Scientist: The target is a regulatory domain protein from Caldicellulosiruptor: MKKIELLKQDMDKVIKEIFMIAIDILGGPKKLVEYKRLTWLASLMEAIFVIYLHNEENKSADEIAEFLGISSQTAKTILQSKPEYAQMKLENSESSEKTHIAGGIAKIAYKKWKEENEKGSMAV

The starting antibody Fv is: VH: QVQLQQPGAELVRPGASVKLSCKASGYTNEYHYMNWFKQRPDQGLEWIGRIFPFDGVAHYNQKFKDKAILTVDRSSSTAYMQLSSLTSEDSAVYYCTRNANPIIPLDPFDYWGQGTSVTVSS VL: DVVMTQTPLSLPVSLGDQASISCRSSQTVVDDDGINYLHWYLQKPGQSPKLLIYKASNRASGVPDRFSGSGSGTDFTLKISRVEAEDLGVYFCSQSLKEPPTFGGGTKLEIK

Folding the sequences together gives this model.
Amino acid sequence: MKKIELLKQDMDKVIKEIFMIAIDILGGPKKLVEYKRLTWLASLMEAIFVIYLHNEENKSADEIAEFLGISSQTAKTILQSKPEYAQMKLENSESSEKTHIAGGIAKIAYKKWKEENEKGSMAV
Amino acid sequence: QVQLQQPGAELVRPGASVKLSCKASGYTNEYHYMNWFKQRPDQGLEWIGRIFPFDGVAHYNQKFKDKAILTVDRSSSTAYMQLSSLTSEDSAVYYCTRNANPIIPLDPFDYWGQGTSVTVSS
Amino acid sequence: DVVMTQTPLSLPVSLGDQASISCRSSQTVVDDDGINYLHWYLQKPGQSPKLLIYKASNRASGVPDRFSGSGSGTDFTLKISRVEAEDLGVYFCSQSLKEPPTFGGGTKLEIK
């Protein structure tokens, strides 16, 4: 109860934490600049939100879409994405599958964040 | 400094197994594929497979799927390759190497271990 | 498997000469976006391979500008404009587009 309430109060903080894990997965800030990976950072933030709301808040794709102001199809695409889409070239600016790639990376980042929270329940 | 550290040599008997190690340091190694290669003078370099340390999922060259098992210990940043049912044809230098960028298996191999020389002798 | 064929197998040179090594693949190593997944490595005696050129023409970090790569599709070339003693060893081309990734048989660069 109190743990869940603290997490809800800190949602923006948690989303930023998962995003920074995703940045590390992509090789850090310098790599993003060097390899033009910046073109889908907003899509990455969006995907992290979708995955967090689904897994931690038990929201449906339609509820997530309403909350974020995105289409229900975008939310469904992210939830259906597979981490193996992160196997595609990150430098491919012509890929129409940017949402799938972002979803795959976001799932890896969320899983890492979940592991860290399970290991280090930081009672402060 | 990215480093991939392998033991220098292993002497093993025919029919036995050996487990080769590759300790990674100097980078966020859990998100880089770790690859293994076999090098014999008469056959050049052959890809054995790769493993993604974060999830422990391995992909194998069909030629080696019944010979090699790839694993990883994330807590020690060490990848392992177990070779089974050893014969003289398994005598080679075995390298570990990473893909240059995180999560991308199509990238080149930018850092290599020093190699472990495996000798199978009766 | 994609077969990588290098020529010549041995390339004797004098220091300061230009060297040229050819690599041909049995299948295209270019993806639908025009990216050449062809790489060059140098292996010195008793050492592991070191990446020199990636994606046909990009020099790896720390590689001198006397090394250059060119080509597309199935036909690739590595050039060394002025051979130095530290350049001696075996050069490999490699493709990573098609699984399994494969290496050429190598070209030994040696002093006359």

Numbering is sequential along each chain. What is the site like?

Colleague: It is mostly helical, mixing charged target residues such as K31, R37 and K112 with hydrophobic ones such as I25 and I108, and includes a loop from M88 to N92. The starting antibody has no reliable placement on it. All structures and outcomes here are computed predictions, untested by experiment.

Scientist: With the start as our reference, what does heavy-chain Y33F/F54Y/A100P do?

Colleague: Predicted affinity is lower, so the reference stays. The replacements remove a hydroxyl in CDR-H1, add one in CDR-H2 and constrain the CDR-H3 backbone. Neither design is placed reliably, so contacts cannot explain the loss.

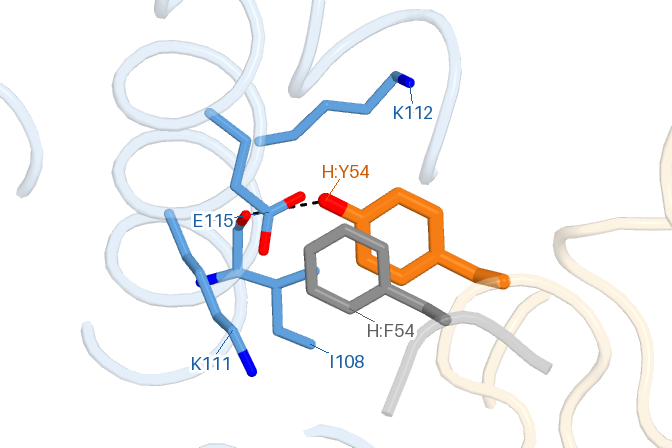
Heavy-chain F54Y, old side chain gray and new orange, with target I108, K111, K112 and E115 in blue. Each close-up shows one of several predicted models, with close polar atoms joined by dashes; some don't hold up in repeat predictions, and the text doesn't count them.

Scientist: And heavy-chain Y33L alone?

Colleague: This variant is predicted to bind more tightly and becomes the reference. The CDR-H1 leucine rests against target Q87. A smaller side chain may fit more easily, though the tyrosine's contacts are too uncertain to compare.

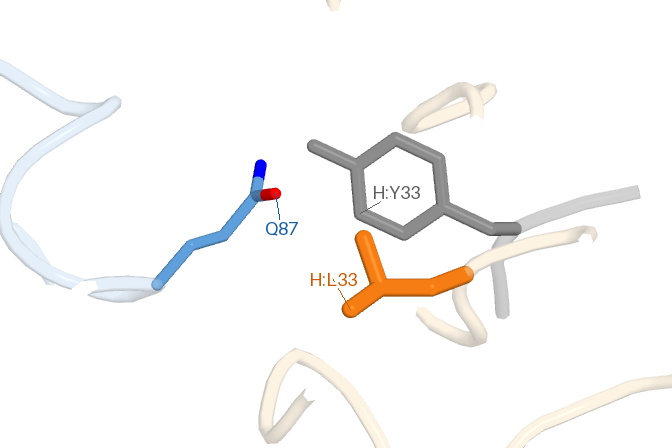
Heavy-chain Y33L with target Q87.

Scientist: What about heavy-chain A100S, in CDR-H3?

Colleague: Predicted affinity is about the same, so it is set aside. Both residues hydrogen-bond to target K31 through the backbone, which needs no hydroxyl.

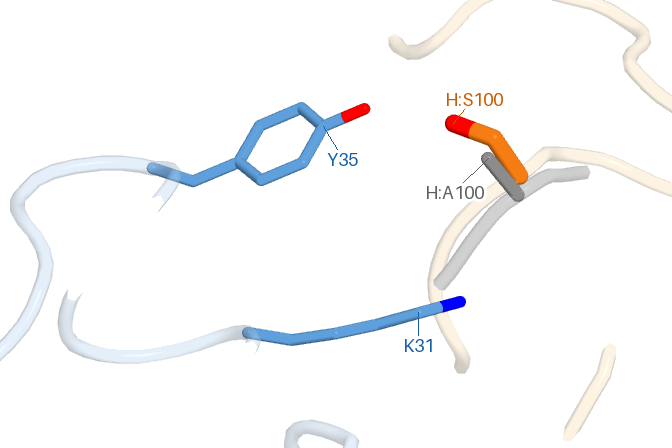
Heavy-chain A100S with target K31 and Y35.

Scientist: Further along that loop, heavy-chain I104N?

Colleague: Predicted binding hardly changes, and the reference stands. Isoleucine lies against target R37, whereas asparagine only grazes R37 and L90, suggesting that this packing contributes little.

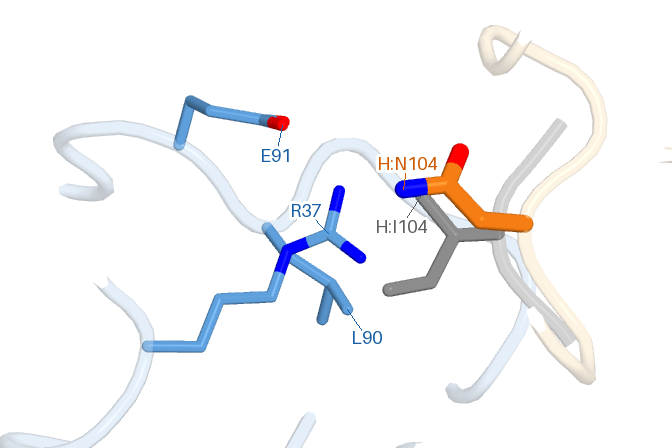
Heavy-chain I104N with target R37, L90 and E91.

Scientist: How does heavy-chain L106F with light-chain D32S/D33T fare?

Colleague: Predicted affinity is higher, and all three carry forward. In CDR-H3, phenylalanine keeps leucine's contact with target K89 and adds W40. In CDR-L1, serine brushes target L90 and E91 instead of S93, and threonine gains packing and a backbone hydrogen bond with target K36. The larger ring or reduced negative charge may help, but the antibody also shifts, losing the salt bridge from heavy-chain E30 to target K112, so no single cause is clear.

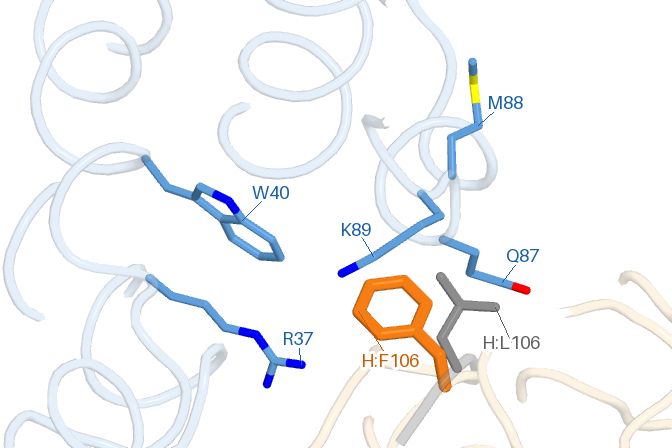
Heavy-chain L106F with target R37, W40, Q87, M88 and K89.

Scientist: What about heavy-chain A100S/I104N with light-chain S32N?

Colleague: The combination is predicted to bind more tightly and is the new reference. Where alanine only skims target K31, serine makes a backbone hydrogen bond to it and also bonds to target Y35. Heavy-chain N104 gives up packing on target R37 and W40, light-chain N32 has no lasting contact, and heavy-chain E30 regains its salt bridge. Each heavy-chain replacement is neutral alone in the earlier reference, so the benefit may depend on their pairing, the changed background or S32N.

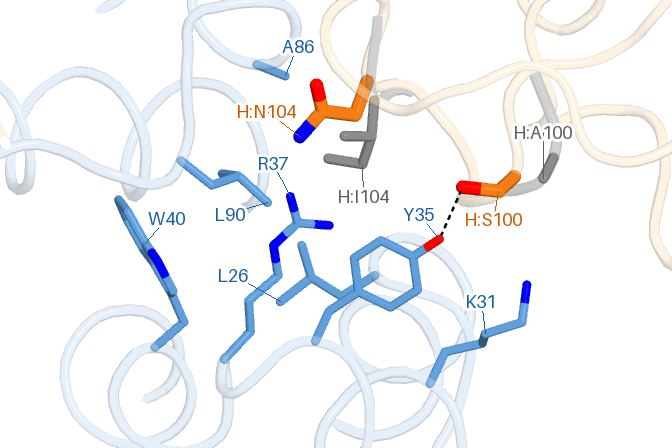
Heavy-chain A100S/I104N with target K31, Y35, R37, W40 and L90.

Scientist: And heavy-chain F106L with light-chain I35Y/K55R?

Colleague: Predicted affinity is much lower, so none is kept. Leucine holds target K89 but loses M88. The CDR-L1 tyrosine adds target N92 to the E91 contact, and the CDR-L2 arginine preserves a salt bridge with E91. Elsewhere, heavy-chain N101 and D110 lose their hold on target K31, and heavy-chain D107 its packing on Y35. A loosened CDR-H3 may explain the drop.

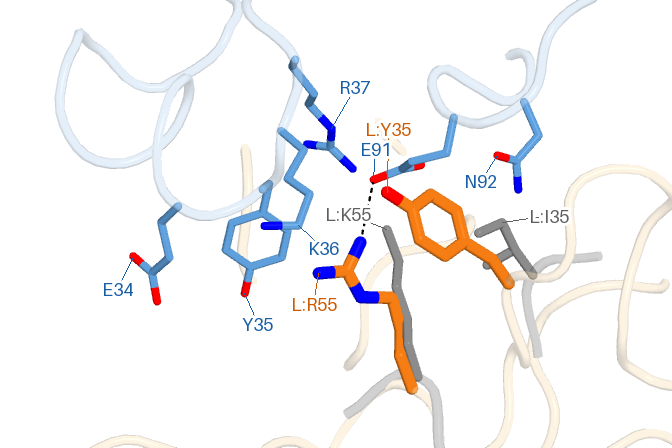
Light-chain I35Y/K55R with target Y35, R37, E91 and N92.

Scientist: What does heavy-chain E30D do in CDR-H1?

Colleague: It leaves predicted affinity essentially unchanged, and glutamate stays. Either acid forms the salt bridge with target K112, so length seems to matter little.

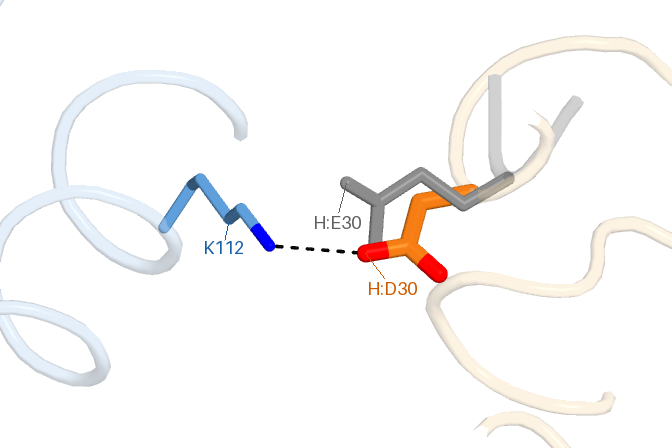
Heavy-chain E30D with target K112.

Scientist: And heavy-chain D55E/N101T?

Colleague: Tighter binding is predicted, making this the reference. In CDR-H2, aspartate has no steady partner, while glutamate, one carbon longer, forms a salt bridge with target K111. In CDR-H3, threonine retains asparagine's packing on target K31 and adds Y35. Heavy-chain L33 and R50 also engage target Q87, and heavy-chain F54 meets target E115. Either replacement, or both, could be responsible.

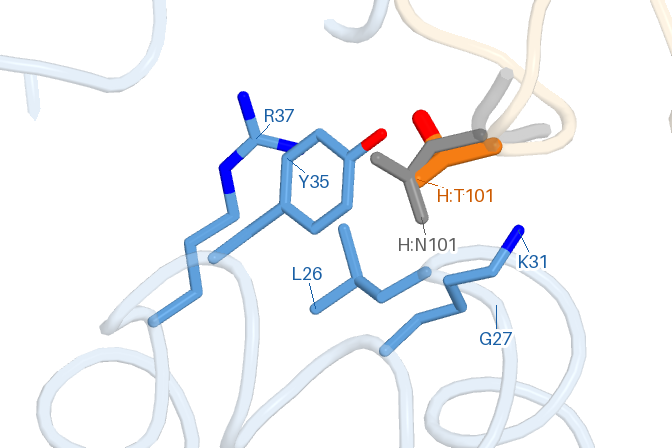
Heavy-chain N101T with target L26, G27, K31, Y35 and R37.

Scientist: What happens with heavy-chain Y31I?

Colleague: It is predicted to bind more weakly, so tyrosine stays. That CDR-H1 ring spans target D24, I25 and K112, while isoleucine reaches only K112, and heavy-chain P102 loses target L26. The broad ring probably covers a surface that a short branched side chain cannot.

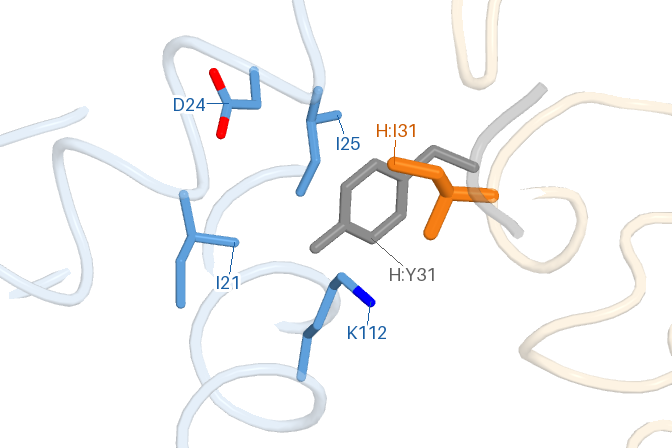
Heavy-chain Y31I with target I21, D24, I25 and K112.

Scientist: And heavy-chain Y31I/A58T with light-chain L97F?

Colleague: Predicted affinity is far lower, and the reference holds. Isoleucine again loses target D24 and I25, while neither residue at heavy-chain position 58 makes steady contact. In CDR-L3, leucine sits against target K89 and phenylalanine does not. That may be why the loss exceeds that of Y31I alone, though A58T cannot be excluded.

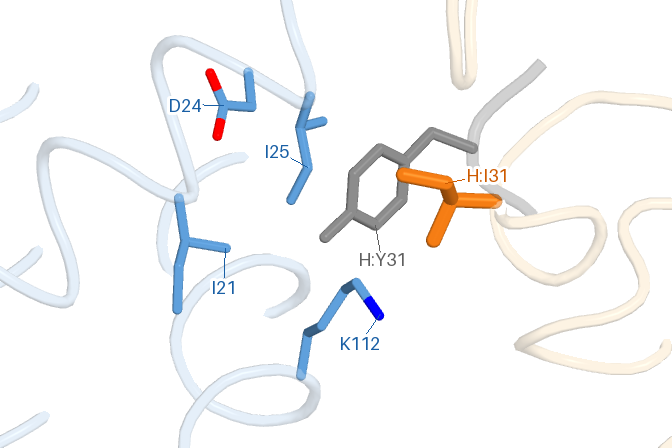
Heavy-chain Y31I in this variant, with target I21, D24, I25 and K112.

Scientist: How about heavy-chain E55D/S100A with light-chain T33D?

Colleague: Weaker binding is predicted, so these reversions are dropped. The shorter acid loses the salt bridge to target K111, and alanine loses the hydrogen bond to target Y35. Contacts with target Q87 go too. Light-chain D33 adds a hydrogen bond to target N92, apparently too little to compensate.

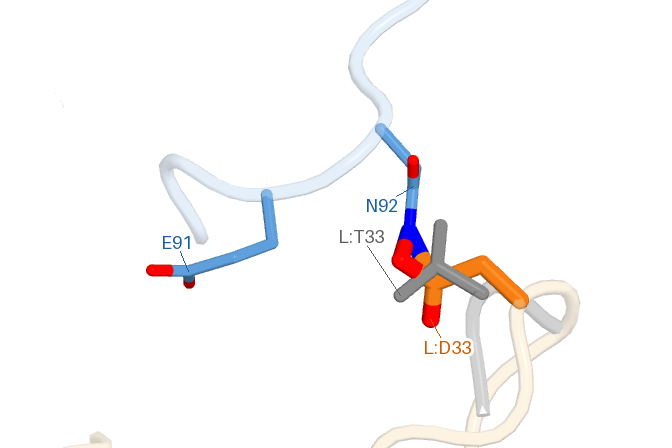
Light-chain T33D with target E91 and N92.

Scientist: What of heavy-chain E30D/T101S with light-chain N32S?

Colleague: This variant is predicted to bind much more weakly and is discarded. Heavy-chain D30 still pairs with target K112, and light-chain position 32 remains unengaged. Serine, lacking threonine's methyl group, trades packing on target K31 and Y35 for a hydrogen bond to K31. The antibody moves, losing contacts with target D24 and Q87. T101S is a plausible cause, but is not isolated.

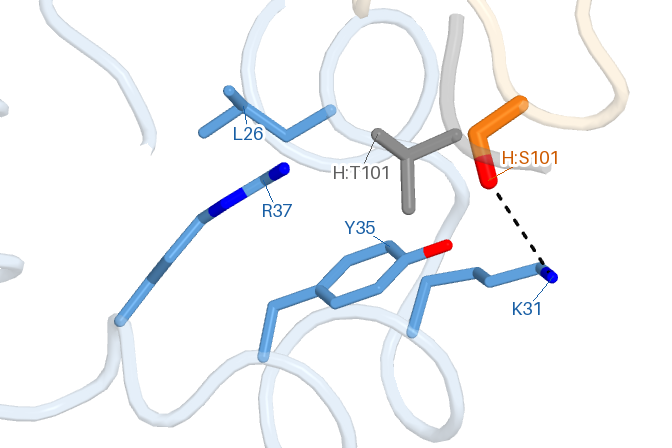
Heavy-chain T101S with target L26, K31, Y35 and R37.

Scientist: And heavy-chain E30D/V57D with light-chain P100T?

Colleague: Predicted affinity is comparable, so the reference remains. The salt bridge to target K112 survives, and light-chain position 100, in CDR-L3, has no stable contact either way. Unlike valine, the CDR-H2 aspartate hydrogen-bonds to target Q87, a gain perhaps offset by the cost of stripping water from its charge.

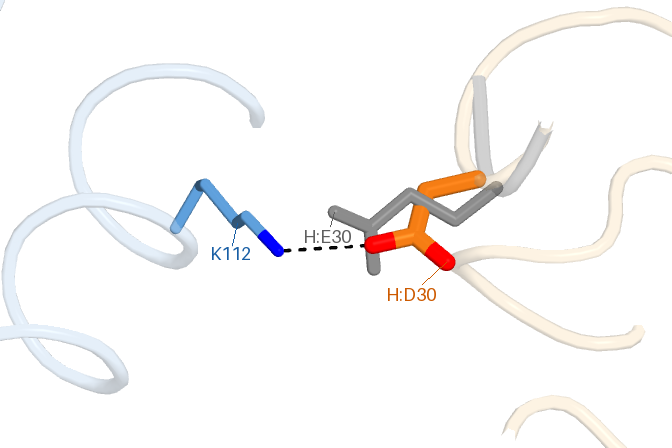
Heavy-chain E30D in this variant, with target K112.

Scientist: What about heavy-chain T101W/D107W with light-chain Y54L?

Colleague: Predicted affinity is lower, and none is adopted. Both tryptophans maintain packing on target Y35 and add hydrogen bonds, W101 to the target L26 backbone and W107 to target E91. However, aspartate's salt bridge with target R37 disappears, and the light-chain framework leucine loses tyrosine's hydrogen bond to target E34 and packing on Y35. The antibody repositions, possibly to accommodate the bulky rings.

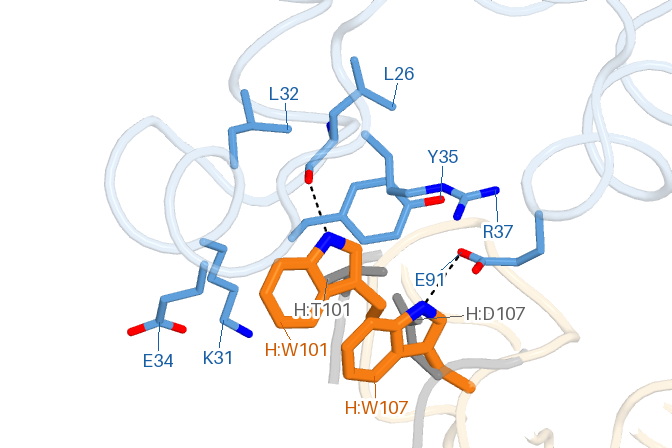
Heavy-chain T101W/D107W with target L26, K31, E34, Y35, R37 and E91.

Scientist: Which design is best overall?

Colleague: The one with heavy-chain Y33L/D55E/A100S/N101T/I104N/L106F and light-chain D32N/D33T. Its predicted affinity is far higher than the start's, and its interface is confidently modelled. Its sequence is: VH: QVQLQQPGAELVRPGASVKLSCKASGYTNEYHLMNWFKQRPDQGLEWIGRIFPFEGVAHYNQKFKDKAILTVDRSSSTAYMQLSSLTSEDSAVYYCTRNSTPINPFDPFDYWGQGTSVTVSS VL: DVVMTQTPLSLPVSLGDQASISCRSSQTVVDNTGINYLHWYLQKPGQSPKLLIYKASNRASGVPDRFSGSGSGTDFTLKISRVEAEDLGVYFCSQSLKEPPTFGGGTKLEIK

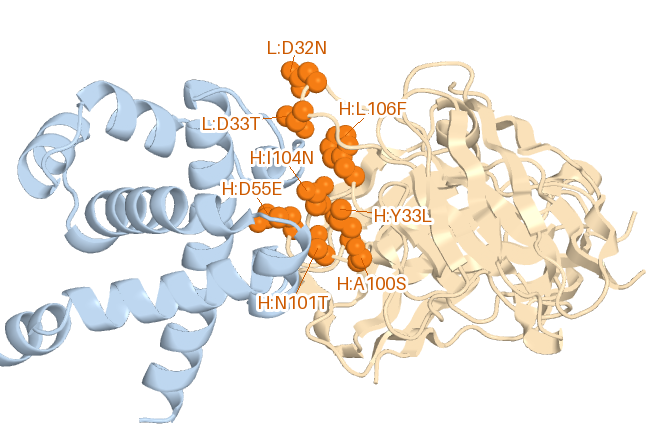
The final complex, target pale blue and binder pale orange, with side chains that differ from the start as orange spheres.

Scientist: So what does this target want from a binder?

Colleague: The predictions favor acids facing its basic residues: heavy-chain E30, E55, D107 and D110 pair with target K112, K111, R37 and K31 respectively, and light-chain D31 with target K89. Either acid serves at heavy-chain position 30, while position 55 seems to need glutamate's reach.

They also favor aromatic cover: heavy-chain Y31 over target D24 and I25, heavy-chain F54 over I108, heavy-chain F106 over M88 and K89, and light-chain Y54 against Y35. Small hydroxyl-bearing residues, heavy-chain S100 and T101, suit target K31 and Y35, and heavy-chain L33 suits target Q87.

Single replacements support heavy-chain L33 and Y31; the other preferences are inferred from combinations and contacts. With that caution, the predictions argue against shrinking those aromatics, giving up threonine at heavy-chain position 101 or enlarging light-chain L97, and against trading existing packing or salt bridges for a new hydrogen bond.